# An antibody Fv against a putative pyridoxamine 5'-phosphate oxidase domain-containing protein from Acidimicrobiia

Target: MSLAVEPGDLAGVAQQHGPAAYVLTTGADGRPRVIHVAVDVADDGTISGVVGRSAAANAVDRPNLCVLWPPAADGFSLIADGAATVNGEPSPDTPITITVTSAVRHRPARSQNQ

Starting Fv, numbered sequentially along each chain: VH: QVQLQQSGADLVRPGASVKLSCTASGFTDTDFLLHWVKQRPEQGLEWIGRIEPEDGTTKYAPKFQDKATLTADTSSNTAYLQLSSLTSEDTAVYYCGRFTLESSWGQGTTLTVSS VL: DIVMTQSQKLMSTSVGDRVSITCKASQILGNIRAWYQQKPGQSPKPLIYLTSIRYTGVPDRFTGSGSGTDFTLTINNVQSDDLADYFCLQLNFGSSTFGAGTKLELK

Co-folded model of the target and the binder:
Amino acid sequence: MSLAVEPGDLAGVAQQHGPAAYVLTTGADGRPRVIHVAVDVADDGTISGVVGRSAAANAVDRPNLCVLWPPAADGFSLIADGAATVNGEPSPDTPITITVTSAVRHRPARSQNQ
Amino acid sequence: QVQLQQSGADLVRPGASVKLSCTASGFTDTDFLLHWVKQRPEQGLEWIGRIEPEDGTTKYAPKFQDKATLTADTSSNTAYLQLSSLTSEDTAVYYCGRFTLESSWGQGTTLTVSS
Amino acid sequence: DIVMTQSQKLMSTSVGDRVSITCKASQILGNIRAWYQQKPGQSPKPLIYLTSIRYTGVPDRFTGSGSGTDFTLTINNVQSDDLADYFCLQLNFGSSTFGAGTKLELK
């Protein structure tokens, strides 16, 4: 069962998962694109990162995106959904800000025989 | 790991122009921004501008728009800072650098403008 | 143009102290902020990226924080090797702006 995370708690929760996350964007072809980047989570839950031109262009055209941290020590993943803001034209090293709308700690997959 | 090697120290006369170089090695990613920074003796760091080497697009700080010209040659992985109409105020160390998590700074090039 | 203000040009401290160096941006720019350390005759050395992420090899006594226009570099348990100039940096739309610097010295 997934555990809801309030945006105001996201910074503390994200520390358990480390400073890097996967940012998932959607291109015009509808295909999810995944990049692994350093992210910072502010106390209000705002996520910041620096992405390449393609991810920035996707985020301009399709601002709804997902951020996935890999499993923490307890095996739970962290997933945040939000809307991106890209200040200016997409370029190399483009700053991006994500306003989180919901976040969850997602339970680990089961691998034991039953 | 990106390494940035800058050209050696230079001594020039007022009114001349100079072209400083910065050569990148140790990576295959060509999609980055290269920044240039000025530091006068015992002064702080001043951002001059940046260039996207792949397509040559540039942005400059207002103070440097009429002083500096940034170019790049992708075949040699080298970027250039040209400074024109040199005065004693241009005497400084000049750095090239990348300002991301993979931050890398050149060793600096000392430029002395003296008659 | 964005102005980055480090209101303290000089801060005096003692070994073992905790110090906080502040930087204020003239406009809200998000959280794309960095801190650099520079000793005489050396190139700037990166400390903090994206407000709070330490570069490889930076001791954990260096921490970064902030939001909006205000951000802070905190040094816990100051060592003599930490006596240097510290610059904040703001990235904005492919450009950059440095603060004027804060010199940390012994009392």

All structures and binding effects here are computational predictions, not measurements.

## The VL loops and neighbouring VH positions

If VL N31S is engineered into the starting Fv, the target is predicted to find it a tighter partner. VL Asn31 only grazes target Asp40, Ala42 and Ser48, and serine makes no lasting contact. The benefit may be indirect, as the VL Gly30 backbone gains a hydrogen bond to target Asn87. This design becomes the running best.

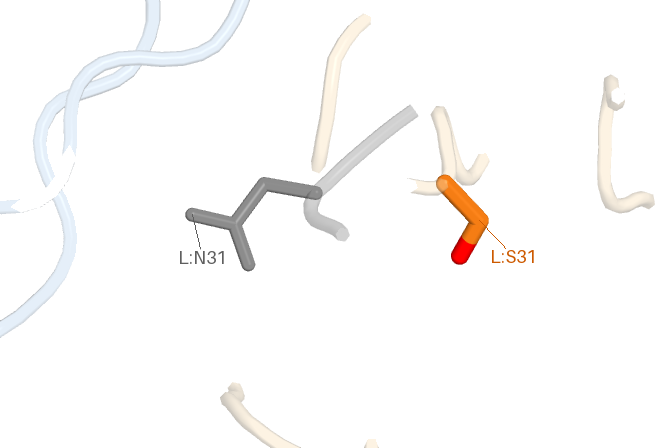
VL N31S, with the old binder overlaid on the new pose, the old side chain gray, the new one orange and no target residue (blue in other close-ups) near enough to draw. These views use one predicted model apiece and draw its polar contacts as dashes; the discussion ignores those that don't recur across predictions.

The design with VH L33V, VL I53W and VL F93Y is set against the running best, and its predicted binding is far inferior. The valine keeps target Pro92, the tryptophan adds Ala38 to Pro19, and the tyrosine keeps Asn87 but loses Gly88. These modest shifts do not explain so large a drop.

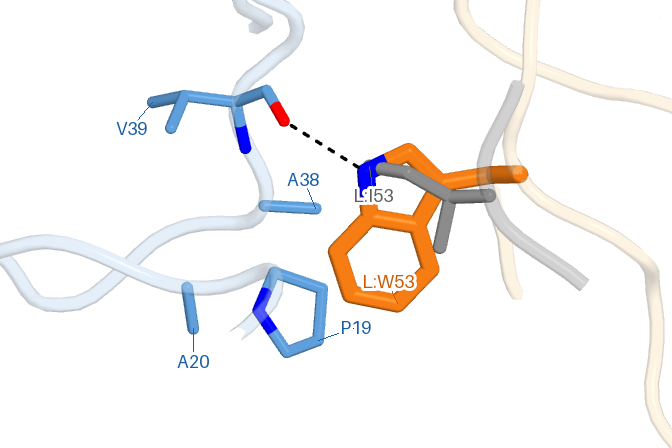
VL I53W with target Pro19, Ala20, Ala38 and Val39.

With VH E54K, VL G30P and VL F93T, modelled affinity rises, and all three are carried forward. Proline gives up the hydrogen bond to target Asn87 but rests against Thr85, Val86, Asn87 and Ile96, and may stiffen CDR-L1. Threonine trades aromatic packing on target Asn87 and Gly88 for a hydrogen bond to the Glu89 backbone and contact with Ser91 and Thr94. VH position 54 has no stable contact before or after. The credit cannot be divided among the three.

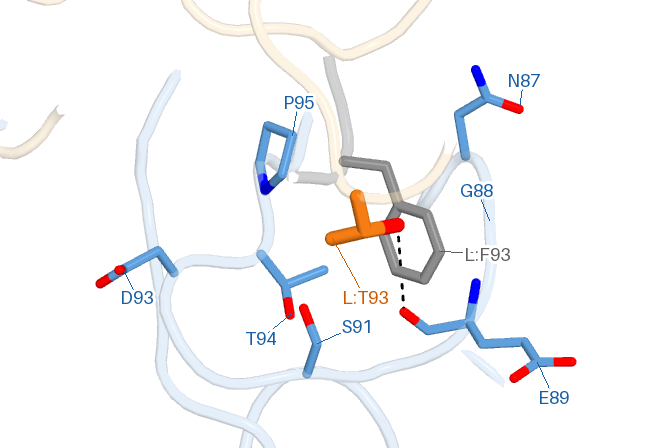
VL F93T with target Asn87, Gly88, Glu89 and neighbouring residues.

With VH E52S, VL L50A and VL N92Y, computed binding comes out far weaker, and no reliable complex emerges. The replacements remove the VH Glu52 salt bridge to target Arg53 and shorten VL Leu50, which covers target Ala38, Ser48, Gly49 and Val50. They also add bulk where VL Asn92 brushes target Pro95. Any of these could be responsible.

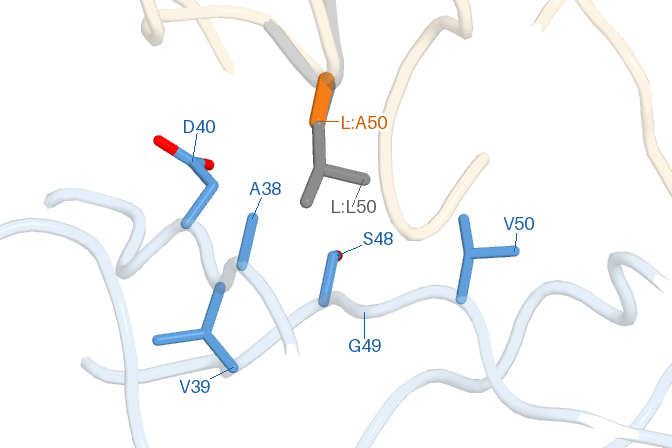
VL L50A, overlaid on the earlier design's pose, with target residues 38–40 and 48–50.

Once VL P30F, Y49A and T93L are introduced, binding is expected to decrease. Phenylalanine meets only target Thr97 in place of the proline's broader patch, and alanine loses a faint contact with Val50. Leucine lies against target Gly88 and Glu89 but has no hydroxyl for the hydrogen bond. VL Ile32 and Leu50 also lose contacts, suggesting a wider loosening.

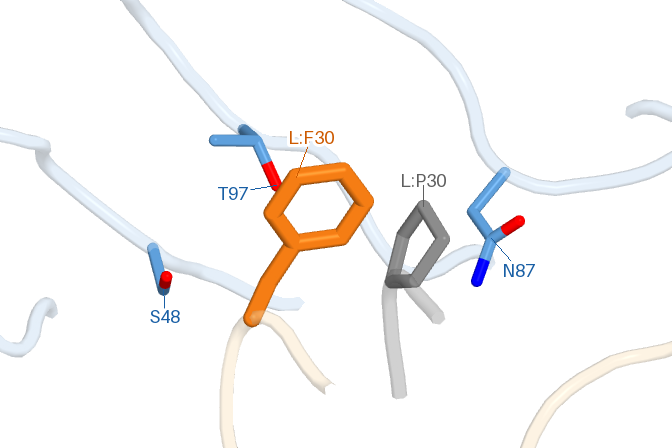
VL P30F, with the old binder overlaid on the new pose, and target Ser48, Asn87 and Thr97.

With VL L29H, L50Y and S52T, the binder is predicted to hold the target far less firmly, in no dependable orientation. All three original residues engage the target: Leu29 at Asn87, Leu50 on the strands bearing Ala38 and Gly49, and Ser52 through a hydrogen bond to Asp40. Crowding is plausible, but this design cannot locate it.

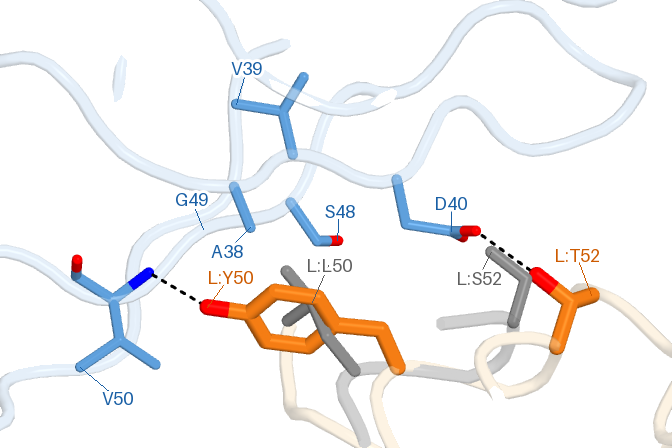
VL L50Y and S52T with target residues 38–40 and 48–50.

## The VH contacts around target Pro92 and Arg53

If VH D31I, VH L33D and VL I32S are introduced, the target is expected to find an essentially unchanged partner, so the running best stands. Both VH positions keep target Pro92. The new aspartate adds hydrogen bonds to target Ser91 and Asp93, and VH Asp55 gains a salt bridge to Arg53. Like charges now meet at target Asp93, however, and the serine retains little of the isoleucine's packing on Val50 and Pro95. Gains and losses may cancel.

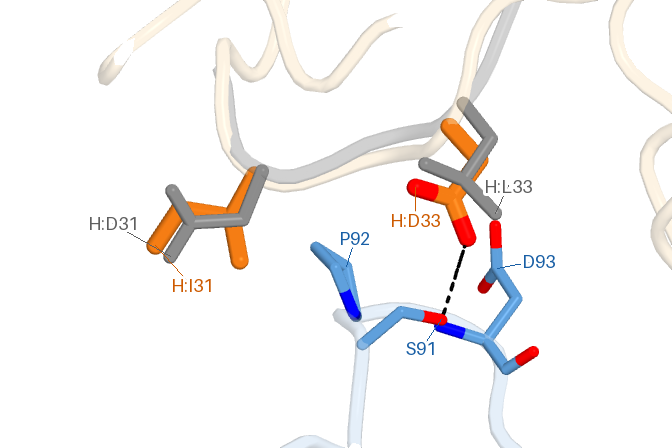
VH L33D and D31I with target Ser91, Pro92 and Asp93.

The VH D55N design is indistinguishable from the running best in predicted binding and is not adopted. Aspartate and asparagine both only skim target Arg53, so this CDR-H2 charge appears to contribute little.

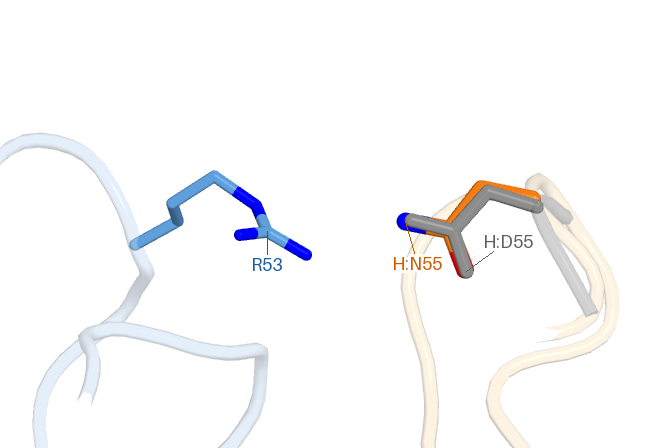
VH D55N with target Arg53.

## CDR-L2 and the surrounding loops

With VL Y49F, L50R and T93N, modelled affinity falls sharply, and no trustworthy pose results. Framework residue VL Tyr49 had only marginal contact with target Val50, whereas VL Thr93 supplied a hydrogen bond. Arginine at position 50 would bring a long, charged side chain to a largely nonpolar patch, a likely but unisolated cause.

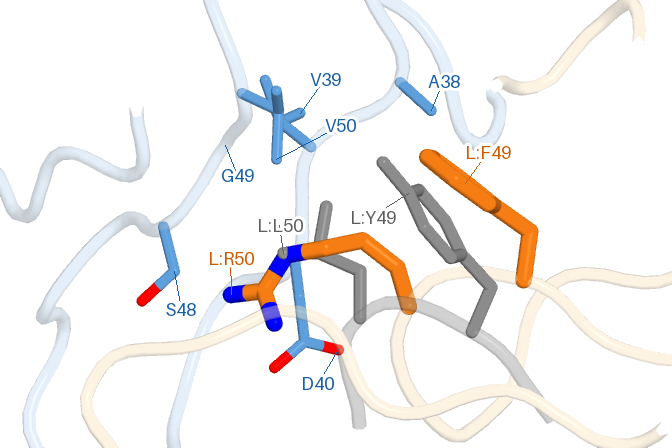
VL L50R and Y49F with target residues 38–40 and 48–50.

With VH F32Y, computed binding comes out about equal to the running best, which is retained. Either ring sits at the fringe of target Pro92, and the added hydroxyl finds no partner.

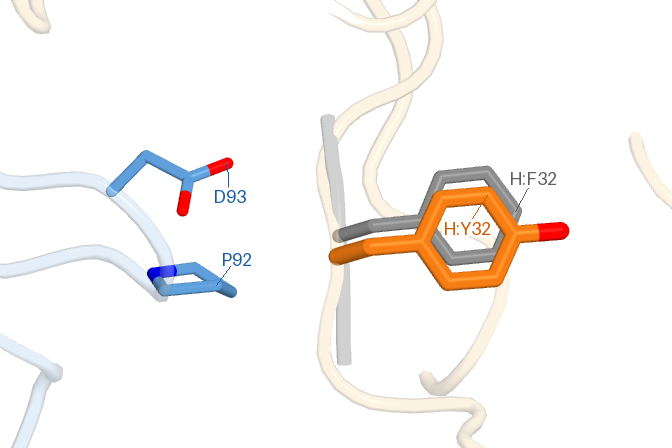
VH F32Y with target Pro92 and Asp93.

Once VH D31Y, VL P30Y and VL T93A are combined, binding is expected to decrease greatly. The VH tyrosine has less contact with target Pro92 than the aspartate did. The VL tyrosine replaces the proline's packing with a backbone hydrogen bond to target Asn87, and the alanine meets only Gly88, losing the bond to Glu89. The cost may be shared among all three sites.

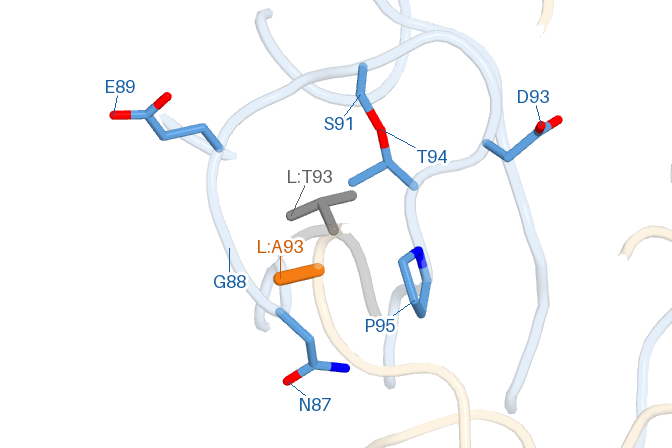
VL T93A with target Asn87, Gly88, Glu89 and neighbouring residues.

With VL S52V, the binder is predicted to hold the target less firmly. Valine cannot donate the serine's hydrogen bond to target Asp40, and VL Pro30 and Leu50 also lose contact with target Val86 and Ser48, respectively. The hydroxyl probably helps seat CDR-L2 against the carboxylate.

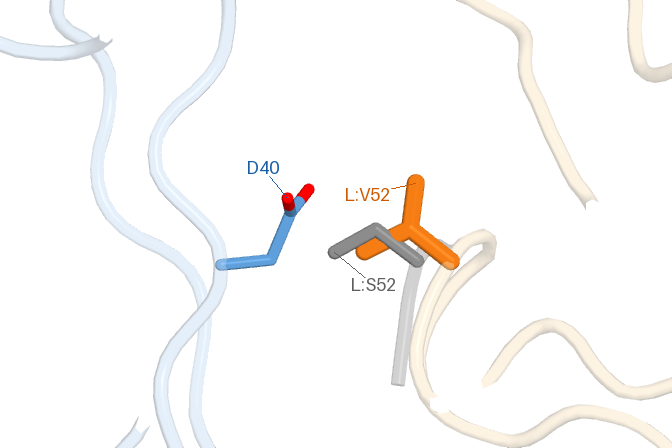
VL S52V with target Asp40.

If VL L50Y is introduced alone, the target is predicted to find a far looser partner, with no credible bound arrangement. Leucine fits against target Ala38, Ser48, Gly49 and Val50, where a rigid phenol ring may not. This replacement would suffice to account for the earlier result with VL L29H and S52T, whose own effects remain unknown.

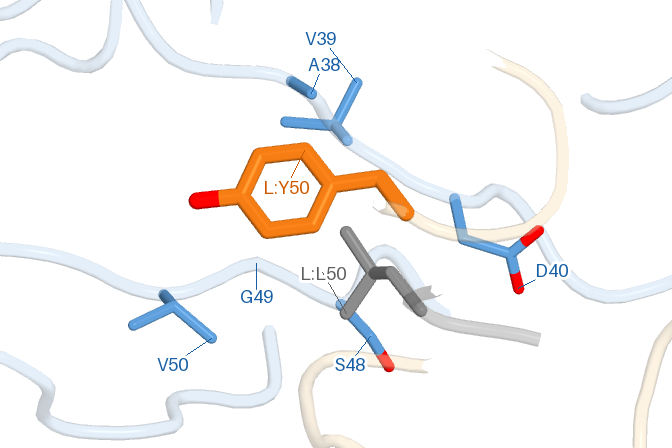
VL L50Y with target residues 38–40 and 48–50.

## The target's strands and the loop bearing Pro92

The VL I32V design is set against the running best, and its predicted binding is superior, so it is carried forward. Valine gives up the isoleucine's contacts with target Val50 and Pro95, and VL Pro30 leaves Thr85, Val86 and Asn87. In exchange, VL Arg33 settles on target Val50 and VL Tyr49 on Ala38. Removing one methyl group may let the light chain reseat more favorably.

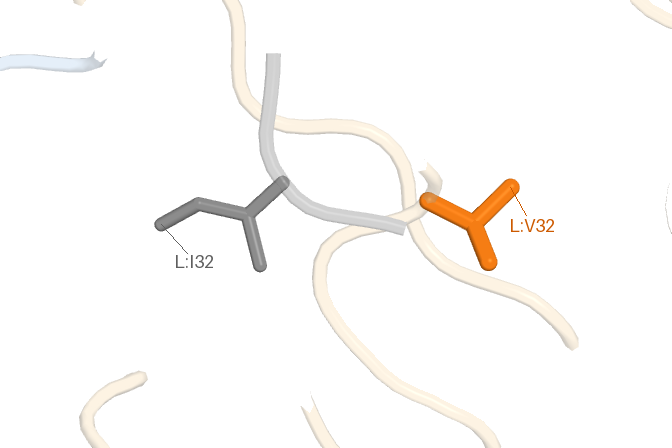
VL I32V, with the old binder overlaid on the new pose and no target residue near enough to draw.

With VL T51S, modelled affinity falls. Both side chains make only glancing contact with target Asp40, but the new VL Arg33 and Tyr49 contacts vanish, while VL Pro30 packs against target Thr85, Asn87 and Ile96. The threonine methyl may support the preferred seating indirectly.

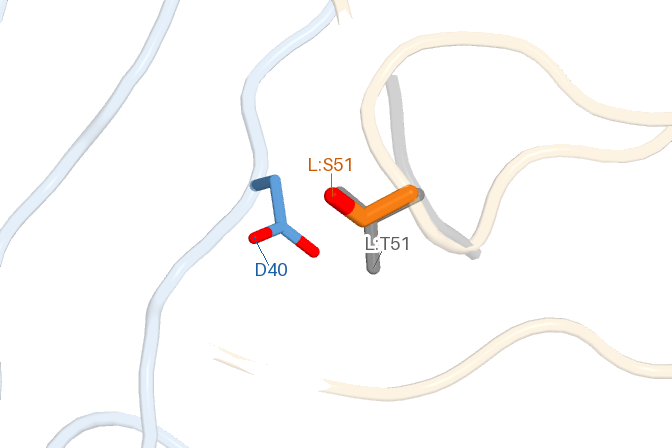
VL T51S with target Asp40.

With VL S31I, computed binding comes out about equal, and serine is kept. Isoleucine presses on target Asp40 and Ser48, where serine only brushes Ser48. VH Thr100 and VL Leu50 also gain contacts, with target Asp93 and Val39. Additional contact evidently need not improve the prediction.

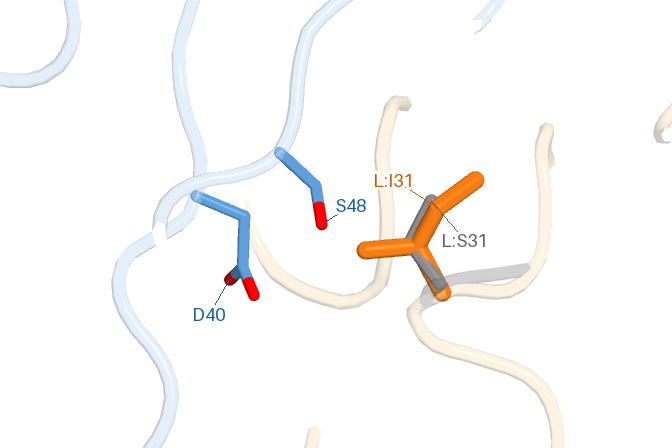
VL S31I with target Asp40 and Ser48.

Once VH L33R is introduced, binding is expected to decrease steeply, leaving no well-defined complex. VH Leu33 lies against target Pro92, and arginine might seem suited to neighbouring Asp93. Since aspartate was tolerated here in combination, the difficulty may be arginine's length or positive charge rather than polarity itself.

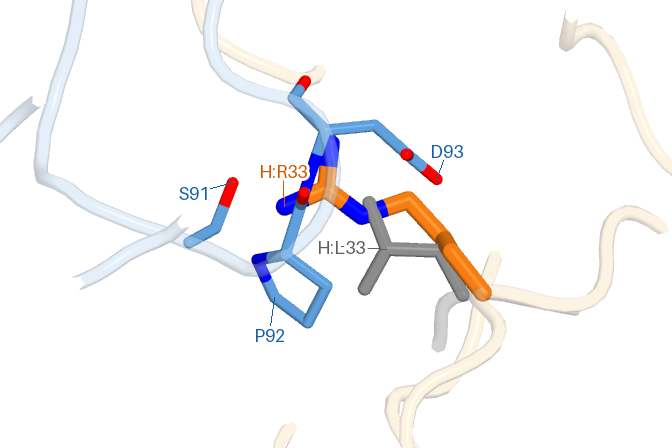
VH L33R, overlaid on the earlier design's pose, with target Ser91, Pro92 and Asp93.

With VL N92K, the binder is predicted to hold the target less firmly. Asparagine lightly touches target Asn87 and Pro95, while lysine lies against Asn87 alone. Its charge finds no salt-bridge partner, which may explain the loss.

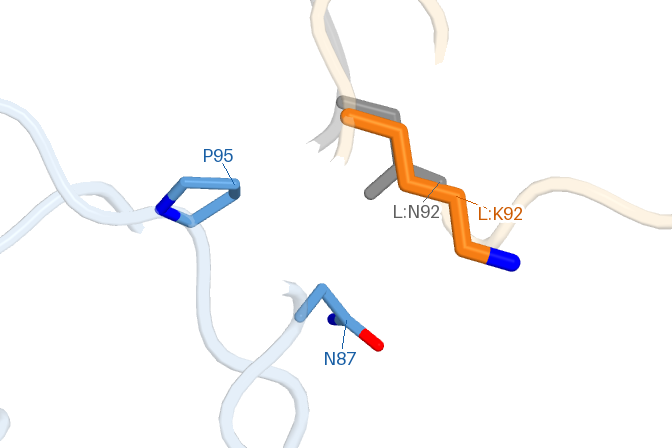
VL N92K with target Asn87 and Pro95.

## The resulting interface

The best design carries VH E54K and VL G30P, N31S, I32V and F93T. Its predicted binding is far better than that of the starting Fv, and its interface is modelled with confidence.

Best design: VH: QVQLQQSGADLVRPGASVKLSCTASGFTDTDFLLHWVKQRPEQGLEWIGRIEPKDGTTKYAPKFQDKATLTADTSSNTAYLQLSSLTSEDTAVYYCGRFTLESSWGQGTTLTVSS VL: DIVMTQSQKLMSTSVGDRVSITCKASQILPSVRAWYQQKPGQSPKPLIYLTSIRYTGVPDRFTGSGSGTDFTLTINNVQSDDLADYFCLQLNTGSSTFGAGTKLELK

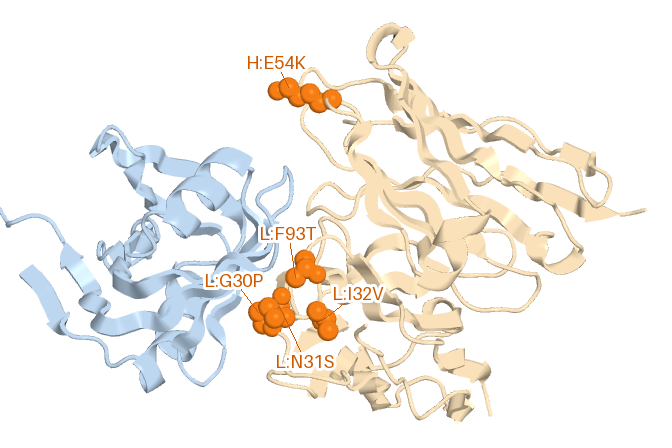
The final complex, with the target pale blue, the binder pale orange and side chains that differ from the start as orange spheres.

On the target's strands, the predictions favor a mid-sized aliphatic residue, VL Leu50, against Gly49, and a small hydrogen-bond donor, VL Ser52, at Asp40. Around them, VL Tyr49 meets target Ala38, VL Ile53 covers Pro19 and Ala38, and VL Arg33 rests on Val50. On the heavy-chain side, VH Asp31, Leu33 and Glu52 gather around target Pro92, with the glutamate also pairing with Arg53, although that salt bridge is never tested alone.

Compact residues are favored in the VL loops: Val32, Thr51 and, on evidence from combined replacements only, Pro30 (now against target Thr97) and Thr93. VL position 31 accepts serine or isoleucine, and VH positions 32 and 55 tolerate conservative changes. The predictions argue most strongly against tyrosine at VL 50 and arginine at VH 33, and also against valine at VL 52, serine at VL 51 and lysine at VL 92.